# Side-chain replacements in a minibinder against a bacterial DUF5615 protein

The target was a bacterial DUF5615 domain-containing protein, or possibly one domain of it. Its binding site combined a largely hydrophobic surface, where a helix of the 94-residue minibinder lay, with an exposed strand edge that paired with the binder's fourth strand.

Target sequence: MKLLLDENLSRRIIPQILDAYPDSSQIALLGMDSANDRQVWAYAQQNGYMLVTQDSDFNEMSVLYGHPPKVIWLKCGNQPKQMMRAIPP

Starting binder: MKILAEIIDTELEPLGGGIYRADVEIRARYNSLVELIIFGAKLANAVDRPVPIQFDIDKKRGIIDVFIRLDSSKRSVRRSLRRIRRVIEDYMAQ

The predicted pose of the binder on its target:
Amino acid sequence: MKLLLDENLSRRIIPQILDAYPDSSQIALLGMDSANDRQVWAYAQQNGYMLVTQDSDFNEMSVLYGHPPKVIWLKCGNQPKQMMRAIPP
Amino acid sequence: MKILAEIIDTELEPLGGGIYRADVEIRARYNSLVELIIFGAKLANAVDRPVPIQFDIDKKRGIIDVFIRLDSSKRSVRRSLRRIRRVIEDYMAQ
């Protein structure tokens, strides 16, 4: 399995994950920093990447178009006020 | 990474057509974005069907909330939950 980080995530992350996820990359390292979201989606689908993104756009595309690719959405912000229904003892 | 809490549905919600729903919520303390990405990749690998994995990140407190929704056959949901529990247990041991 390999990960494709969107342009908003530092490409310096890539060397730190290659041991666990060989062939992982980032949009800028692929020369795709001018690609739109649909082009990135299609590339990830065609090349067997899992997408890691900070933007809701790819999560929305996953809901609409299904898989592949799998999407990991890193939502910065908060407001998990009703997320924790219980804390285990 | 330290798991602070988890809520994992034990009763599957029938959605009709042989599809069942289970929700998983995880709260964890994290040290780096690299750690989060690895954790997310392990969770995504644990599920039988590709689903979005949402991380809500609180950078000030160093805490994340993870939400996973599983909609699939009863067998697939149960298998995914078992695998997710394994990923959580491995991180709790650290």

Every structure here was predicted, and every binding outcome was inferred from those predictions without any measurement. Each variant carried two replacements in the binder and was ranked against the baseline, the best design up to that point.

1. L33M + A41V altered the binder's helix, where L33 rested on target I13 and A41 on target L3 and Y21. Predicted binding was about the same, and the baseline stayed. M33 kept its contact and V41 also reached target M50 and I72, but binder I38 lost target I17, which may have offset any gain.

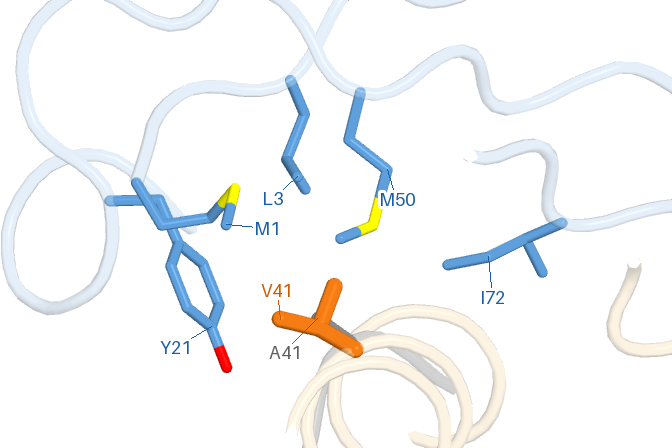
A41V with target M1, L3, Y21, M50 and I72, showing the old side chain in gray, the new one in orange and target residues in blue. Throughout, dashed lines are the polar contacts of just the one model drawn; some don't hold up in repeat predictions, and the text doesn't count them.

2. In I38W + I57L, the first residue had touched target I17 and Y21, while the second had met target L74 and C76 and shared a backbone hydrogen bond with K75. The variant underperformed in silico and was dropped. Its complex could not be modelled reliably, so crowding by tryptophan and a poor fit of leucine are both only guesses.

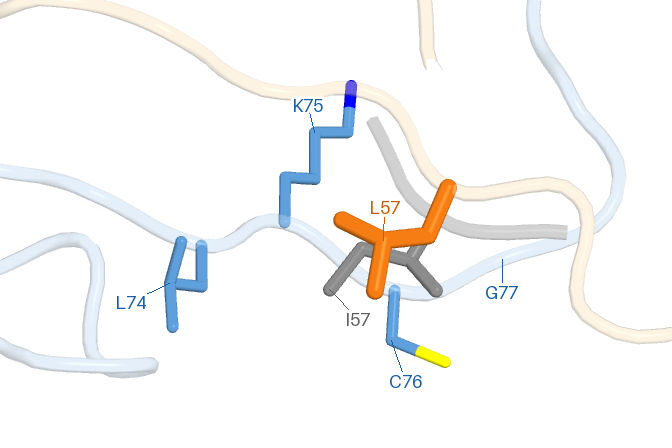
I57L beside target L74, K75, C76 and G77.

3. I53Y + D58N changed the pairing strand, where I53 made backbone hydrogen bonds to target V71 and W73, and D58 grazed target G77. Predicted affinity held level, leaving the baseline in place. Y53 made only faint contacts, N58 had no consistent partner, and binder P50 lost target K70. The contacts do not explain why these losses were tolerated.

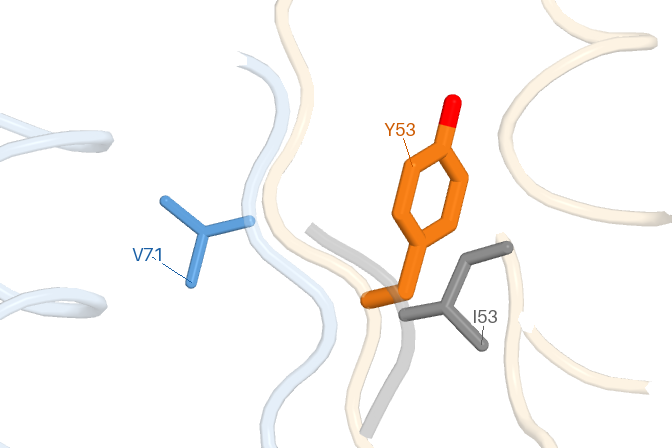
I53Y next to target V71.

4. L33S + I37Y replaced two helix residues that leaned on target I13, with I37 also reaching target V52. Predicted affinity fell, and neither was kept. No dependable binding arrangement emerged. Serine may have given up hydrophobic contact, or tyrosine may have been too large and polar for this surface.

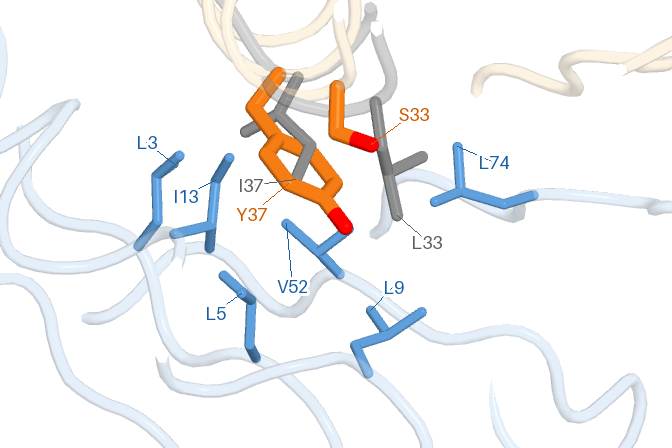
I37Y and L33S with target L3, L5, L9, I13, V52 and L74.

5. I37W + Q54M again replaced the isoleucine facing target I13 and V52, along with a glutamine that lay against target W73. The variant was predicted to bind far more weakly and was discarded. Its placement on the target was uncertain, but both aromatic replacements at binder position 37 had now accompanied a decline, suggesting limited room there.

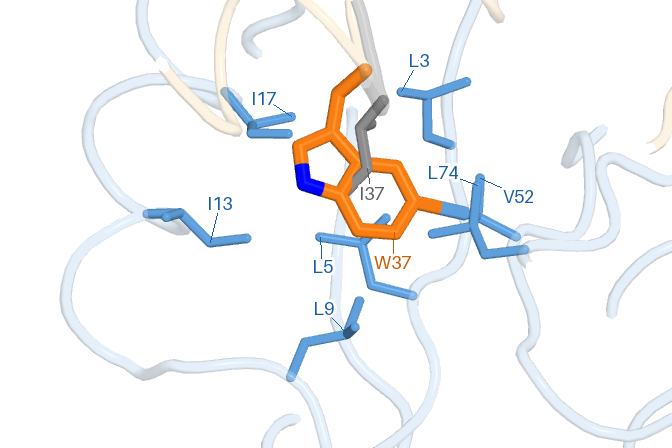
I37W among target L3, L5, L9, I13, I17, V52 and L74.

6. A41M + F55Y changed the alanine against target L3 and Y21, and a phenylalanine that touched target L74 while its backbone paired with W73 and K75. Predicted binding was much weaker, so the baseline stood. There was no trustworthy model to inspect. Methionine may have been too long, or the tyrosine hydroxyl may have lacked a partner in nonpolar surroundings.

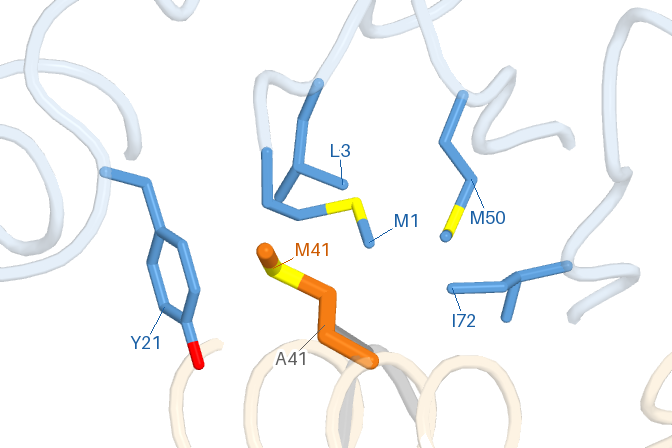
A41M with target M1, L3, Y21, M50 and I72.

7. P50E + F55I replaced a loop proline resting on target H67 and K70, and the same phenylalanine beside target L74. Predicted affinity rose sharply, and this became the baseline. E50 added target P68 to the proline's contacts, while I55 kept both the L74 contact and the backbone pairing. Binder P52 also gained target V63, and binder D56 gained target K75. Isoleucine is compact and favors strands, so it may have seated the pairing better, although this variant could not separate the two replacements.

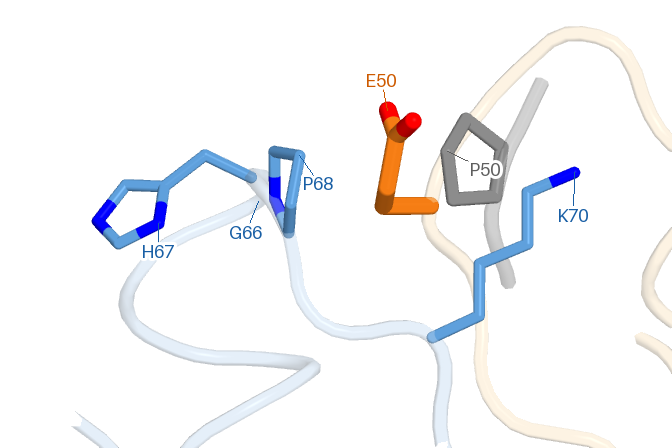
P50E near target G66, H67, P68 and K70.

8. Before I57W + D65Y, binder I57 touched target C76 and paired with the backbone of K75 and G77, while binder D65 only brushed target K81. The variant underperformed badly in silico and was set aside. Y65 reached target P80, but W57 lost the bond to target G77, and binder P52 lost target S62 and V63. The added bulk may have shifted the whole strand.

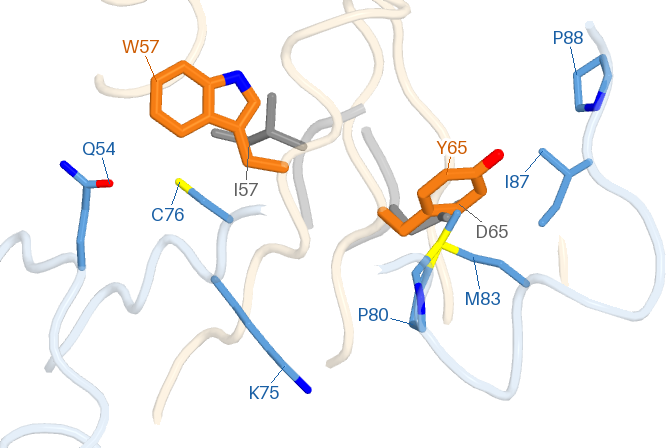
I57W and D65Y with target residues including K75, C76, P80, M83 and I87.

9. A44L + R69K involved a helix alanine that contacted target M50 and K70, with a backbone hydrogen bond to the latter, and an arginine with no regular target contact. The pair was predicted to impair binding severely and was not kept. K69 also lacked a steady partner. L44 added target V71 and I72, but binder V47 lost its bond to target K70, and binder P52 lost target S62 and V63. Leucine probably acted as a wedge where alanine had allowed a close approach.

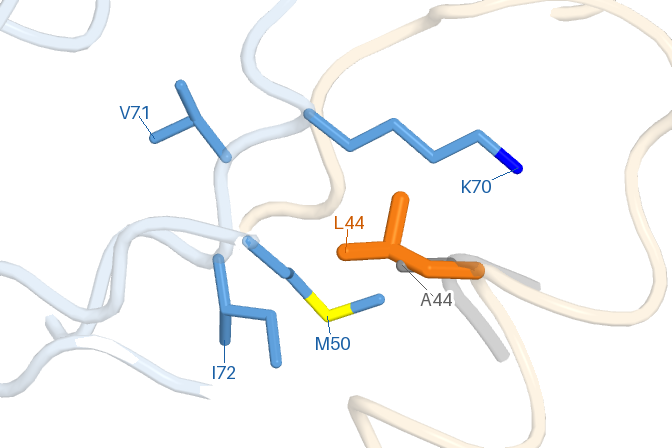
A44L against target M50, K70, V71 and I72.

10. E50S + I55F shortened the glutamate touching target H67, P68 and K70, and restored phenylalanine in place of the isoleucine on target L74. Predicted binding was weaker, so E50 and I55 remained. S50 only skimmed the target loop, and F55 added target I72. The contacts that binder P52 and D56 had gained in variant 7 disappeared, consistent with phenylalanine seating the strand differently, though serine may also have contributed.

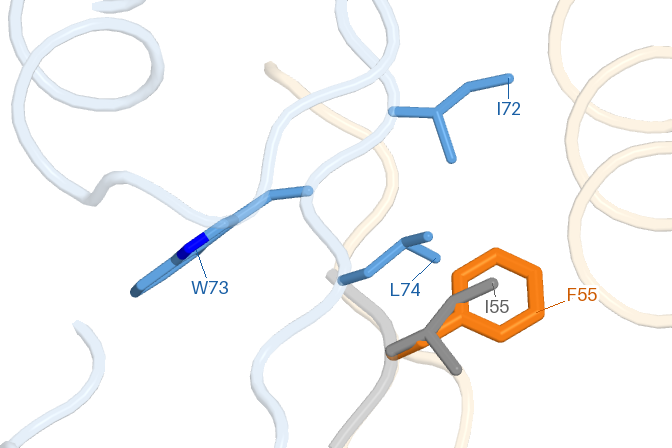
I55F beside target I72, W73 and L74.

11. K42D + V51G changed two lightly engaged residues: K42 grazed target Y21, and V51 grazed target S62 and V71. The variant outperformed the baseline in silico and took its place. D42 hydrogen-bonded to target Y21, and new backbone hydrogen bonds linked binder A41 to target Y21 and binder R49 to target H67. Some packing was lost, including binder E50 on target P68. The short aspartate may have anchored the helix while glycine let the loop adjust.

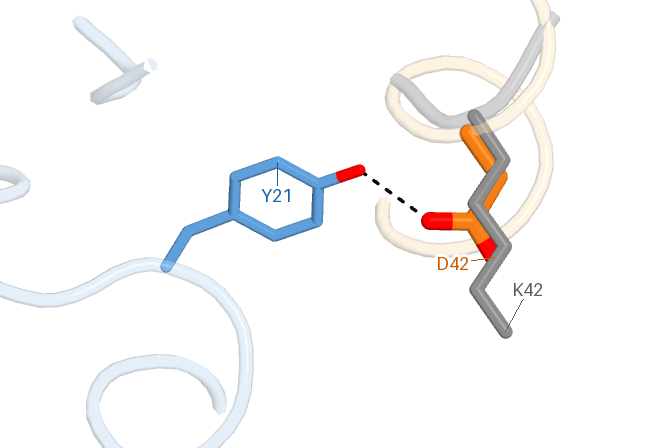
K42D next to target Y21.

12. I7R + L36I replaced residues that lay against target I87 and L74, respectively. Predicted affinity hardly moved, and the baseline was retained. R7 had no stable contact and I36 scarcely reached target L74, suggesting that neither original contact contributed much.

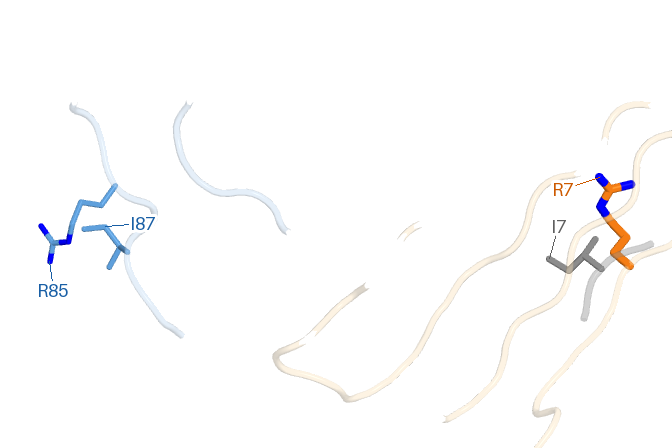
I7R near target R85 and I87.

13. V34G + I53W removed a helix side chain that touched target Q16, and enlarged a strand residue that touched target I72 and paired with V71 and W73. The variant was predicted to bind more weakly and was dropped. G34 made a backbone hydrogen bond to target Q16, while W53 kept the I72 contact but lost the pairing. Since I53Y had loosened that pairing without a clear cost, glycine's tendency to destabilize helices may have mattered, as may tryptophan's greater bulk.

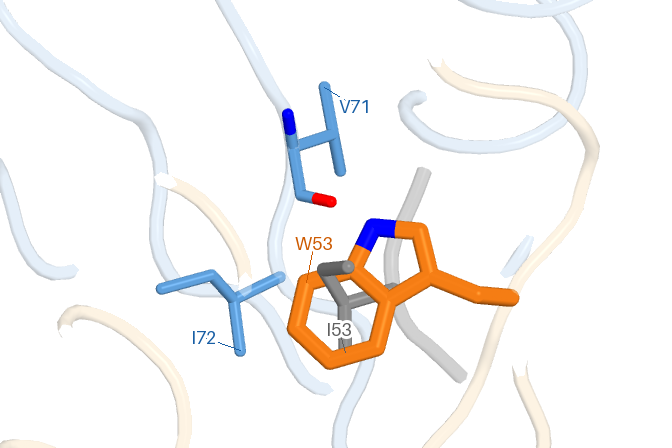
I53W with target V71 and I72.

14. A41M + D65L replaced the alanine that met target L3 and Y21, now with a backbone bond to the latter, and an aspartate just within reach of target I87. Predicted affinity fell, and the baseline stayed. M41 spread onto target K2, M50 and I72, and L65 onto target M83 and M84. However, binder I37 lost target V52 and binder I53 lost target I72. Methionine may have displaced its neighbors, which would fit variant 6 and the tolerance of the smaller valine.

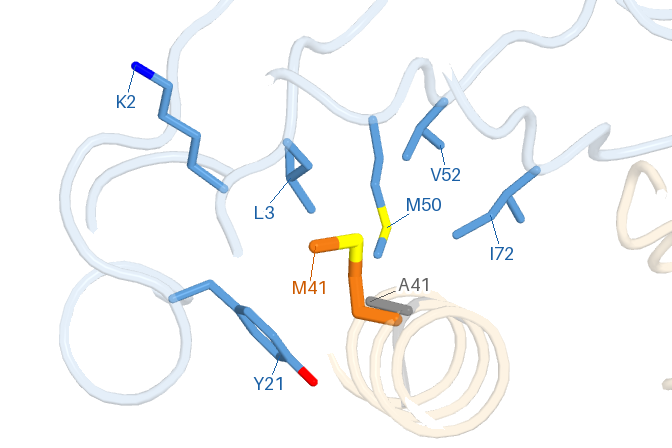
A41M among target K2, L3, Y21, M50, V52 and I72.

15. L36I + E50P changed the leucine on target L74 and returned proline to a position where glutamate now only brushed target H67. Predicted binding was essentially unchanged, so neither was adopted. I36 made only slight contact, and P50 rested on target K70. Glutamate seemed dispensable in this baseline, which pointed indirectly to F55I as the larger contributor in variant 7.

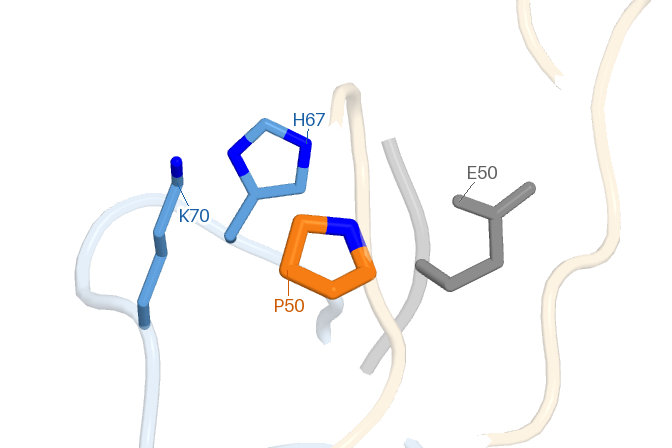
E50P beside target H67 and K70.

16. In N45E + P52V, the asparagine had touched target M1 and hydrogen-bonded to Y21, and the proline had contacted target N59, S62, V63 and V71. The variant was predicted to bind more tightly and became the baseline. E45 kept the asparagine's interactions, added a hydrogen bond to the backbone of target M1, and lay against target Y21 and M50. Binder V52 retained only target N59, but binder G51 now paired with the backbone of target V71. Glutamate's longer reach and valine's better fit to strand geometry could each have helped.

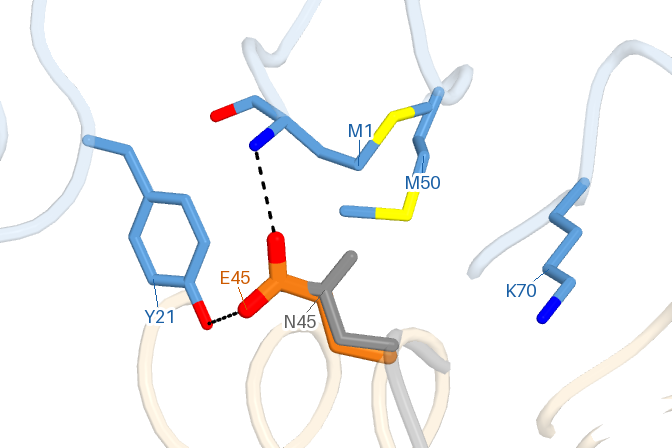
N45E with target M1, Y21, M50 and K70.

17. I7R + Q54N replaced an isoleucine on target A86 and I87 and a glutamine on target W73. The variant performed about as well as the baseline in silico and was not carried forward. R7 made only glancing contact, N54 shifted to target K75, and binder D56 formed a salt bridge with that lysine. Position 7 again seemed permissive, and the new contacts may have made up for leaving target W73.

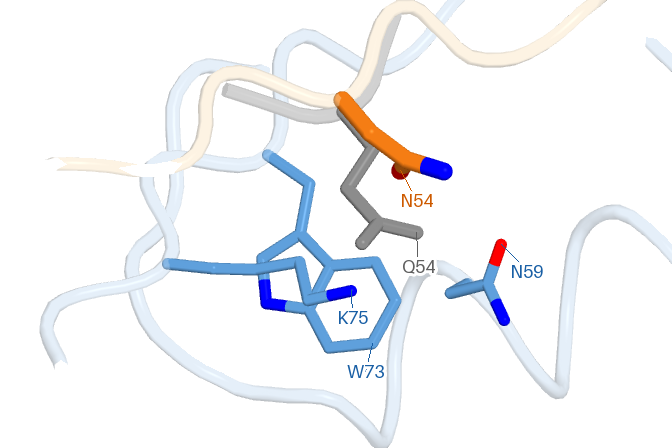
Q54N near target N59, W73 and K75.

18. L4V + I55T changed a leucine with no lasting target contact and the isoleucine that touched target L74 and paired with W73 and K75. Predicted affinity stayed about level, and the baseline held. V4 likewise had no steady partner. T55 lost the L74 contact but kept the pairing and added a hydrogen bond to the backbone of target W73. Threonine, like isoleucine, branches next to the backbone, so shape may have mattered more here than hydrophobicity.

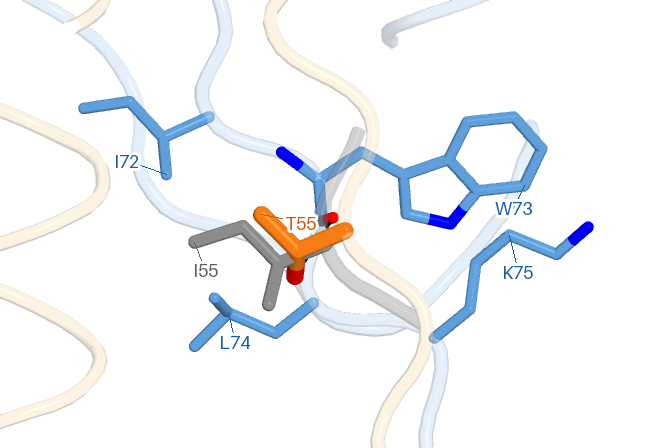
I55T with target I72, W73, L74 and K75.

The best design overall was variant 16, carrying K42D + N45E + P50E + V51G + P52V + F55I. It was predicted to bind far more tightly than the starting binder, and its interface was modelled with confidence.

Final binder: MKILAEIIDTELEPLGGGIYRADVEIRARYNSLVELIIFGADLAEAVDREGVIQIDIDKKRGIIDVFIRLDSSKRSVRRSLRRIRRVIEDYMAQ

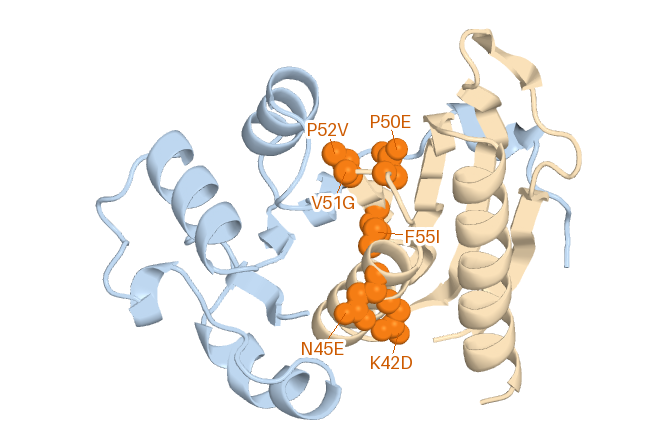
The final complex, with the target in pale blue, the binder in pale orange and side chains that differ from the start as orange spheres.

Against this target, the predictions favored a binder whose backbone at positions 51, 53, 55 and 57 paired with target V71, W73, K75 and G77. Glycine at 51 and compact, branched side chains at 52, 53, 55 and 57 suited that pairing, although tyrosine was tolerated at 53. On the binder's helix, they favored aliphatic residues at 33, 34, 37 and 38 against the surface around target I13 and I17, and small ones at 41 and 44. Acidic hydrogen-bond acceptors at 42 and 45 suited target Y21 and M1. Binder positions 7, 36 and 50 appeared more forgiving.

The predictions disfavored variants with aromatics at binder positions 37, 38 or 57, methionine at 41, leucine at 44, or glycine at 34 together with tryptophan at 53. They also leaned against aromatics at 55 and large hydrophobic residues at 65. Because replacements came in pairs, these assignments remain inferences. Enlarging a side chain often added local contacts while costing others nearby, so the pattern favored keeping the helix close and the strand paired.